# Mutating a minibinder against ribosomal protein bL12

The target is large ribosomal subunit protein bL12 from Treponema denticola.

Target sequence: MAALTNEQIIEAIGEKTILELSELIKAMEEKFGVTAAAPVAVVAGGAAGGGAAEEEKTEFTVTLKGLSDPGKKIGVIKEVRNVIPGLGLKEAKELVEGAPKVLKEDVSKEEAAKIKEAITAAGGEVEIA

Starting binder sequence: SMIRRILERRYRELRARMNSLLDQLEAVVNAPGDSPAKRARIRELESMMEATNRNIMRVYRLIQAQ

Computed backbone of the complex, before any changes:
Amino acid sequence: MAALTNEQIIEAIGEKTILELSELIKAMEEKFGVTAAAPVAVVAGGAAGGGAAEEEKTEFTVTLKGLSDPGKKIGVIKEVRNVIPGLGLKEAKELVEGAPKVLKEDVSKEEAAKIKEAITAAGGEVEIA
Amino acid sequence: SMIRRILERRYRELRARMNSLLDQLEAVVNAPGDSPAKRARIRELESMMEATNRNIMRVYRLIQAQ
Repeated sequence: MAALTNEQIIEAIGEKTILELSELIKAMEEKFGVTAAAPVAVVAGGAAGGGAAEEEKTEFTVTLKGLSDPGKKIGVIKEVRNVIPGLGLKEAKELVEGAPKVLKEDVSKEEAAKIKEAITAAGGEVEIA
Repeated sequence: SMIRRILERRYRELRARMNSLLDQLEAVVNAPGDSPAKRARIRELESMMEATNRNIMRVYRLIQAQ
């Protein structure tokens, strides 16, 4: 067999069932001896700066308030799943149907604004607090 | 690691497939009228979405375990 490109390998894996993928992962771990340990990063030492000035809110909570248009429910479900990568389809449907619901907590102002923009464009109503 | 990169690629592909299925479902649901063909198409799409979602969640869990 001629050498495979990385893209060909990824495509072949994409055709496998999840069970086959799990078996492949075990075989690769045995063959390559891969250790899945967390990276031992050299922590760039910095004494924590003692800024006691609590000030501008730096963490925000993004809440889905509802739908602006009932016909856009599926589009909003799609965007909610894009915003929350680990959210399953059923959970996303329940979240959108059960609004108001928190989408994300402890995000930056910029990230909160991007989420609001994406969900609003899809037809959702979003509050940032 | 190579295993994590493979899993992440698969994850992106599965999510792209789900997004396409959701777009198709939205178009069918919002089309005017109600017919046995429309309902059959919706059931077909829902079945494919359920299968795709199971694969997404399995790959996601494998990524988190890396």

All structures and binding effects described here are predicted by computation, and none is measured in a laboratory.

## Leu22Phe and Met57Gln

Problem: Do Leu22Phe and Met57Gln render the binder less effective at binding the target?

Solution: No, it is predicted to be far more effective. In the binder's first helix, Leu22 rests against target Ile74 and Lys78. Phenylalanine keeps both and also reaches Ile77, Arg81 and Leu89, suggesting that its ring better fills this largely nonpolar patch. In the second helix, Met57Gln trades contact with target Gly86 for a hydrogen bond to the Leu87 backbone. Neither mutation can be credited separately, and both enter the working design.

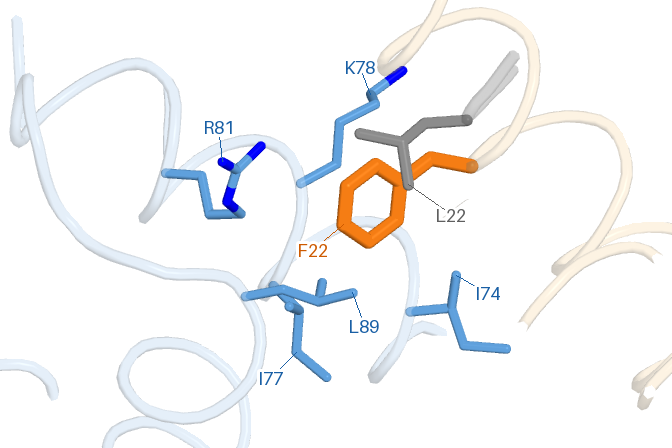
Leu22Phe is shown with the old side chain in gray, the new in orange, and target Ile74, Ile77, Lys78, Arg81 and Leu89 in blue. Each close-up shows one of several predicted models, with close polar atoms joined by dashes; the discussion ignores those that don't recur across predictions.

## Asn19Gln

Problem: Is the Asn19Gln candidate predicted to bind more strongly than the working design?

Solution: No, it appears to bind far more weakly. Binder Asn19, in the first helix, touches target Lys78 and hydrogen-bonds to Asn82. Glutamine's longer reach may fit poorly, but the candidate has no reliable bound structure to confirm this. Asn19 stays.

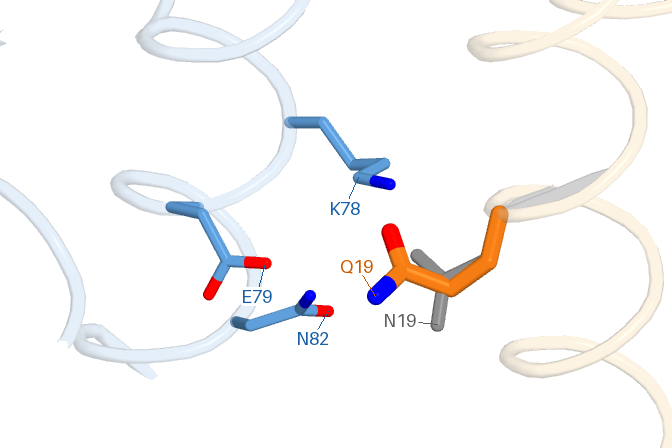
Asn19Gln is laid onto the earlier pose beside target Lys78, Glu79 and Asn82.

## Ile3Met

Problem: Should Ile3Met be avoided?

Solution: Not necessarily; it is predicted to be neutral. Near the binder's N-terminus, Ile3 lies against target Ile25 and Met28, whereas methionine meets target Ile13. One hydrophobic contact plausibly compensates for another. The working design keeps Ile3.

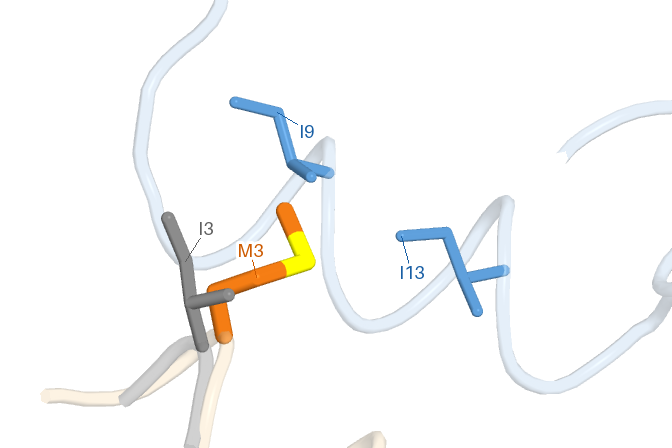
Ile3Met is shown near target Ile9 and Ile13, with the old binder laid onto the new pose.

## Asn53Asp

Problem: Does Asn53Asp make the binder less effective?

Solution: No, it is predicted to be more effective. Binder Asn53, in the second helix, touches target Leu89 and hydrogen-bonds to its backbone and to Arg81. Aspartate keeps the Leu89 interactions, adds contact with target Gly88 and forms a salt bridge with Arg81. Adding negative charge without adding length seems to suit this site.

Elsewhere, binder Leu7 loses contact with target Ile25, and binder Arg10 loses its hydrogen bond to the target's Gly14 backbone. Even so, Asp53 joins the working design.

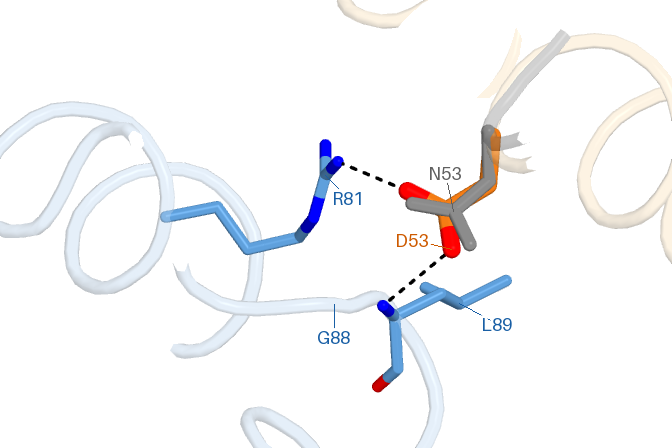
Asn53Asp is shown with target Arg81, Gly88 and Leu89.

## Met18Ala and Asp53Asn

Problem: Is the candidate with Met18Ala and Asp53Asn predicted to bind more strongly?

Solution: No, it appears to bind far more weakly. Met18, in the binder's first helix, leans on target Arg81, which alanine scarcely reaches. Asp53Asn turns the salt bridge with that same arginine back into a hydrogen bond. A looser hold on Arg81 from both positions may explain the drop, despite new hydrogen bonds from binder Gln57 to the target backbone at Gly86 and Leu87. Neither mutation is kept.

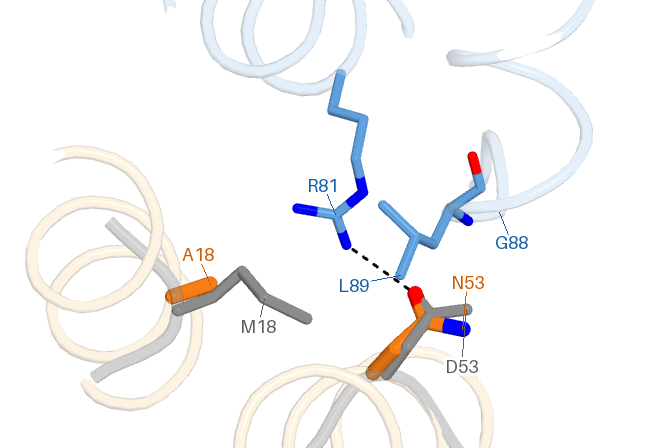
Asp53Asn and Met18Ala are shown with target Arg81, Gly88 and Leu89.

## Glu26Ser and Asp53Glu

Problem: Should the pairing of Glu26Ser and Asp53Glu be avoided?

Solution: Yes, predicted binding drops sharply. Binder position 26, in the first helix, still touches target Ile74 as serine, and binder Glu53 reproduces aspartate's interactions with target Arg81, Gly88 and Leu89. The contacts therefore do not explain the loss. The working design is unchanged.

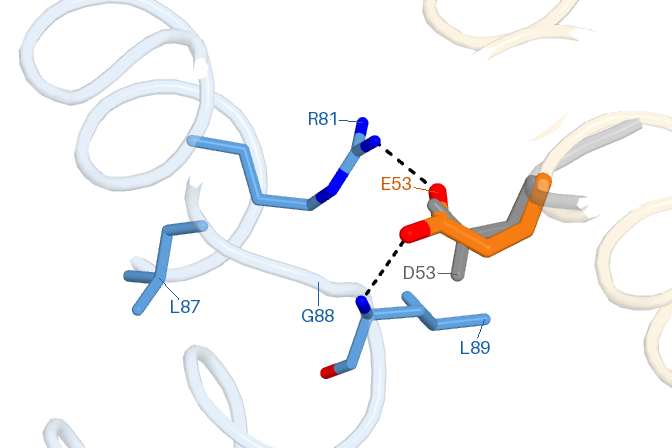
Asp53Glu is shown near target Arg81, Leu87, Gly88 and Leu89, with the old binder laid onto the new pose.

## Phe22Trp and Gln57Glu

Problem: Do Phe22Trp and Gln57Glu render the binder less effective?

Solution: Yes, it is predicted to be far less effective. Binder Phe22 nestles among target Ile77, Lys78, Arg81 and Leu89, while binder Gln57 only grazes Arg81 and the loop from Gly86 to Gly88. The candidate cannot be placed on the target with confidence. Tryptophan may be too bulky, or glutamate may sit poorly near backbone carbonyls. Both are set aside.

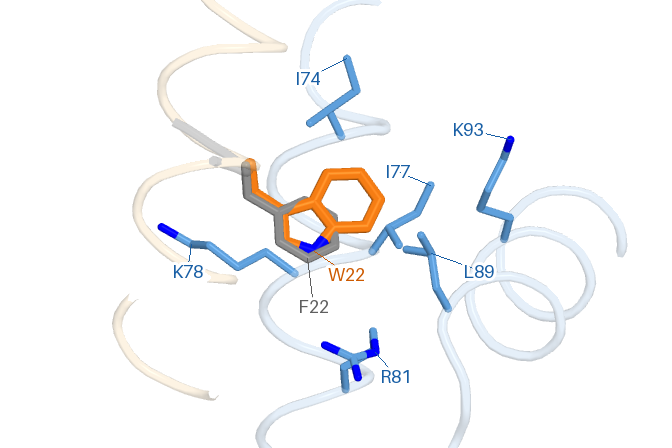
Phe22Trp is laid onto the earlier pose among target Ile74, Ile77, Lys78, Arg81, Leu89 and Lys93.

## Ser47Ala

Problem: Is the Ser47Ala candidate predicted to bind more strongly?

Solution: No, it appears comparable. Neither side chain at this position in the binder's second helix makes lasting contact with the target, so the hydroxyl probably contributes little. Ser47 stays.

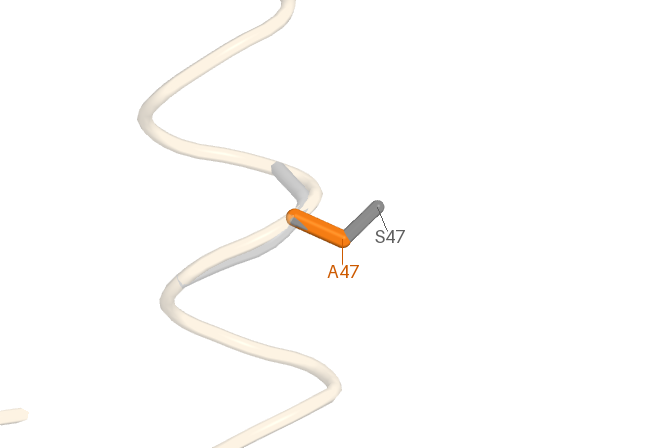
Ser47Ala is shown with the old binder laid onto the new pose and no target residue near enough to draw.

## Asn19Gln and Glu26Leu

Problem: Should Asn19Gln combined with Glu26Leu be avoided?

Solution: Yes, predicted binding drops. Binder Gln19 still touches target Lys78, and binder Leu26 keeps target Ile74 while adding Gly75. Binder Gln57 gains contact with target Gly88, but binder Asn30 loses its hydrogen bond to the target's Gly71 backbone. That loss may matter, and Asn19Gln is suspect given its result alone. Neither mutation is carried forward.

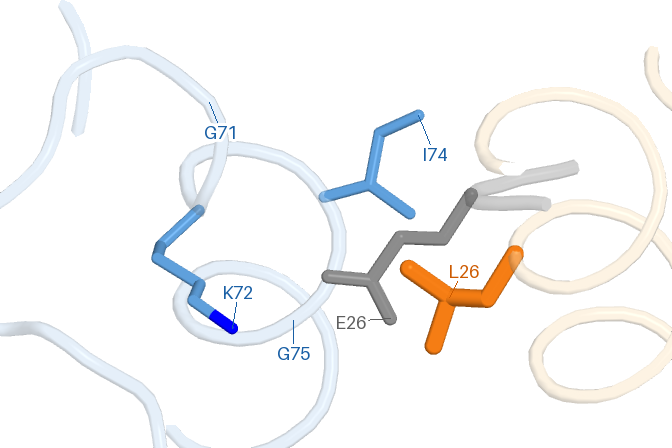
Glu26Leu is shown with target Gly71, Lys72, Ile74 and Gly75.

## Arg15Gln and Met49Gln

Problem: Do Arg15Gln and Met49Gln make the binder less effective?

Solution: No, it is predicted to be more effective. Arg15, in the binder's first helix, hydrogen-bonds to target Asn82 and the Arg81 backbone, but brings its positive charge close to that arginine. Neutral glutamine hydrogen-bonds to Arg81 and presumably relieves the repulsion. In the second helix, Met49Gln gives up most of its contact with target Leu89.

The binder also shifts, bringing its Ile3 and Leu7 against target Ile25 and its Val59 against target Ile18. The gain belongs to the pair, and both enter the working design.

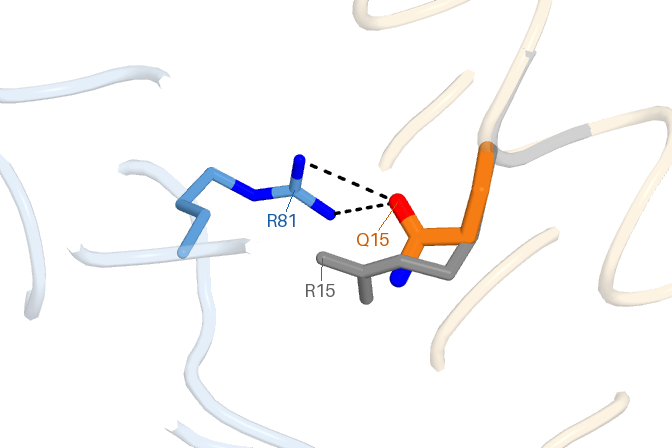
Arg15Gln is shown beside target Arg81, with the old binder laid onto the new pose.

## Asp53Glu

Problem: Is the candidate with Asp53Glu alone predicted to bind more strongly?

Solution: No, it appears to bind more weakly. In the shifted working design, Asp53 touches target Gly88 and Leu89 and hydrogen-bonds to the Leu89 backbone, but no longer forms a salt bridge with Arg81. Glutamate keeps the loop contacts and restores the bridge, yet binder Met18 loses its contact with Arg81. The extra length may disturb packing by more than the charge pair repays. Asp53 stays.

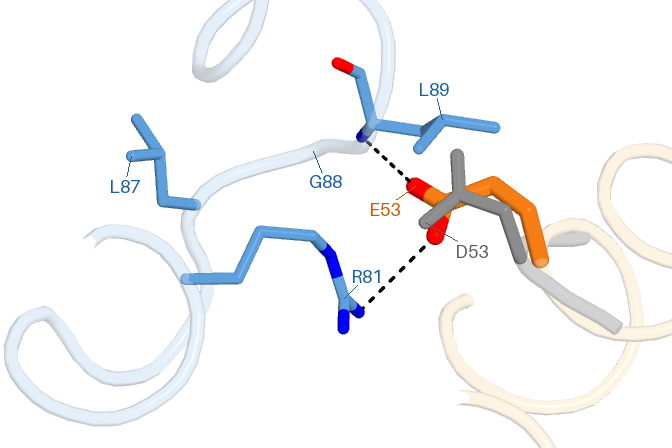
Asp53Glu is shown with target Arg81, Leu87, Gly88 and Leu89.

## Asp53Leu and Leu62Gln

Problem: Should Asp53Leu together with Leu62Gln be avoided?

Solution: Yes, predicted binding falls steeply, and no dependable bound arrangement emerges. Leucine's side chain cannot replace aspartate's hydrogen bond to the target's Leu89 backbone. Leu62Gln, late in the binder's second helix, alters a residue that rests on target Ser22. Either could be responsible, and neither is kept.

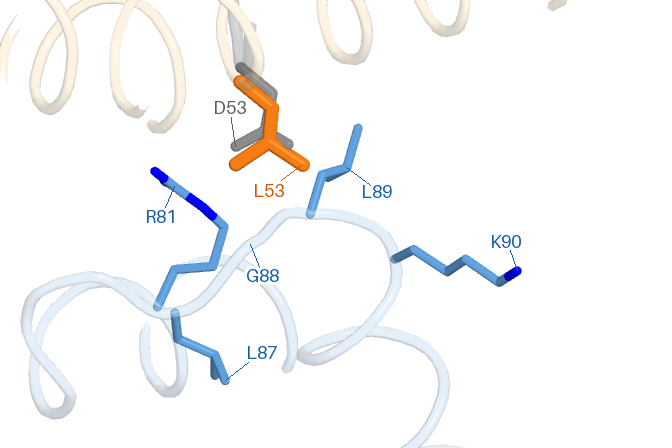
Asp53Leu is laid onto the earlier pose beside target Arg81, Leu87, Gly88, Leu89 and Lys90.

## Phe22Lys and Arg58Lys

Problem: Do Phe22Lys and Arg58Lys render the binder less effective?

Solution: Yes, it is predicted to be far less effective, and its placement becomes uncertain. Phe22Lys replaces the ring that meets target Ile77 and Leu89 with a positive charge near target Lys78 and Arg81, a likely mismatch. Arg58Lys, in the second helix against target Ile18, is chemically milder, though its share is unknown. Both are dropped.

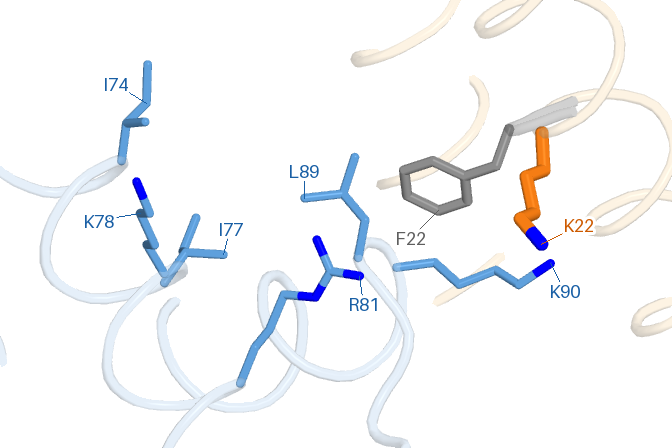
Phe22Lys is shown with target Ile74, Ile77, Lys78, Arg81, Leu89 and Lys90.

## Asp53Arg

Problem: Is the Asp53Arg candidate predicted to bind more strongly?

Solution: No, it appears to bind far more weakly. A short acid that fits against target Gly88 and Leu89 becomes a long, positive side chain near target Arg81. Crowding, repulsion and loss of the backbone hydrogen bond are plausible causes, although there is no trustworthy complex to inspect. Asp53 remains.

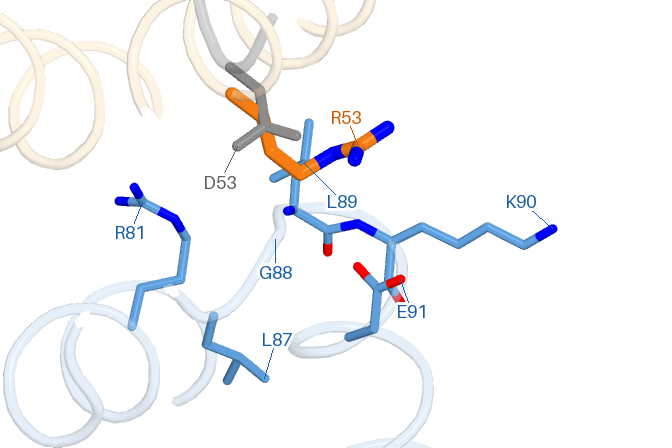
Asp53Arg is laid onto the earlier pose beside target Arg81 and Leu87 through Glu91.

## Arg58Glu

Problem: Should Arg58Glu be avoided?

Solution: Not necessarily; its predicted effect is neutral. Both side chains lie against target Ile18, probably through their nonpolar stems, so charge seems unimportant here. The working design keeps Arg58.

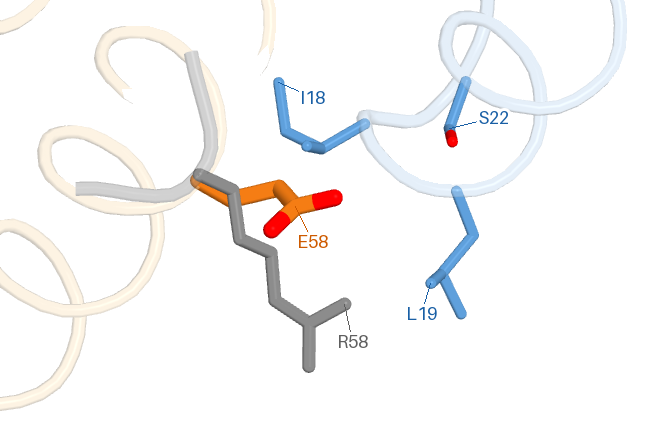
Arg58Glu is shown with target Ile18, Leu19 and Ser22.

## Arg9Gly and Arg58Ser

Problem: Do Arg9Gly and Arg58Ser make the binder less effective?

Solution: No, it is predicted to be about equally effective. Binder Arg9, in the first helix, only brushes target Ile10 and Gly14, while binder Arg58 meets target Ile18. Neither replacement holds a steady contact. The binder shifts, its Ile3 leaving target Ile25 and Met28 and its Ile6 leaving target Ile13, which suggests that these contacts are secondary. Neither mutation is adopted.

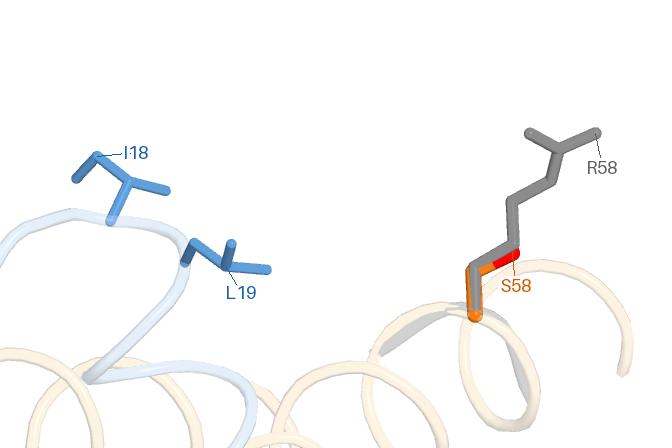
Arg58Ser is shown near target Ile18 and Leu19, with the old binder laid onto the new pose.

## What this target wants from a binder

The best design carries Arg15Gln, Leu22Phe, Met49Gln, Asn53Asp and Met57Gln, and is predicted to bind far more strongly than the starting binder.

Final sequence: SMIRRILERRYRELQARMNSLFDQLEAVVNAPGDSPAKRARIRELESMQEATDRNIQRVYRLIQAQ

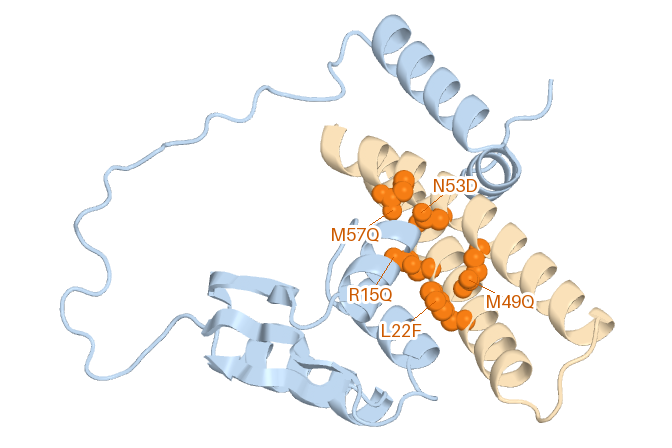
The final complex shows the target in pale blue, the binder in pale orange, and side chains that differ from the start as orange spheres.

The predictions favor a close fit around target Lys78, Arg81 and Leu89. At binder position 22 they favor phenylalanine. Candidates with leucine, tryptophan or lysine fare much worse, although each comparison includes another mutation. At position 53 they favor aspartate, a short acid that hydrogen-bonds to the target's Leu89 backbone. Asparagine, glutamate and arginine each do worse there, as does leucine within a pair.

Nearby on the binder, the predictions favor keeping Asn19 over glutamine and, on evidence from paired mutations, methionine at 18 and neutral glutamine at 15. Positive charge facing target Arg81 seems best avoided. The binder's Asp23 salt bridge to target Lys78, its Asn30 hydrogen bond to the Gly71 backbone, and its Leu25 and Val29 contacts with Ile74 also appear in the final complex, but are never varied.

Binder positions 3, 9, 47 and 58 tolerate the mutations tried, without predicted gain. Near target Arg81, by contrast, the predictions favor matching side-chain length as well as charge, since even an added salt bridge can accompany weaker modelled binding.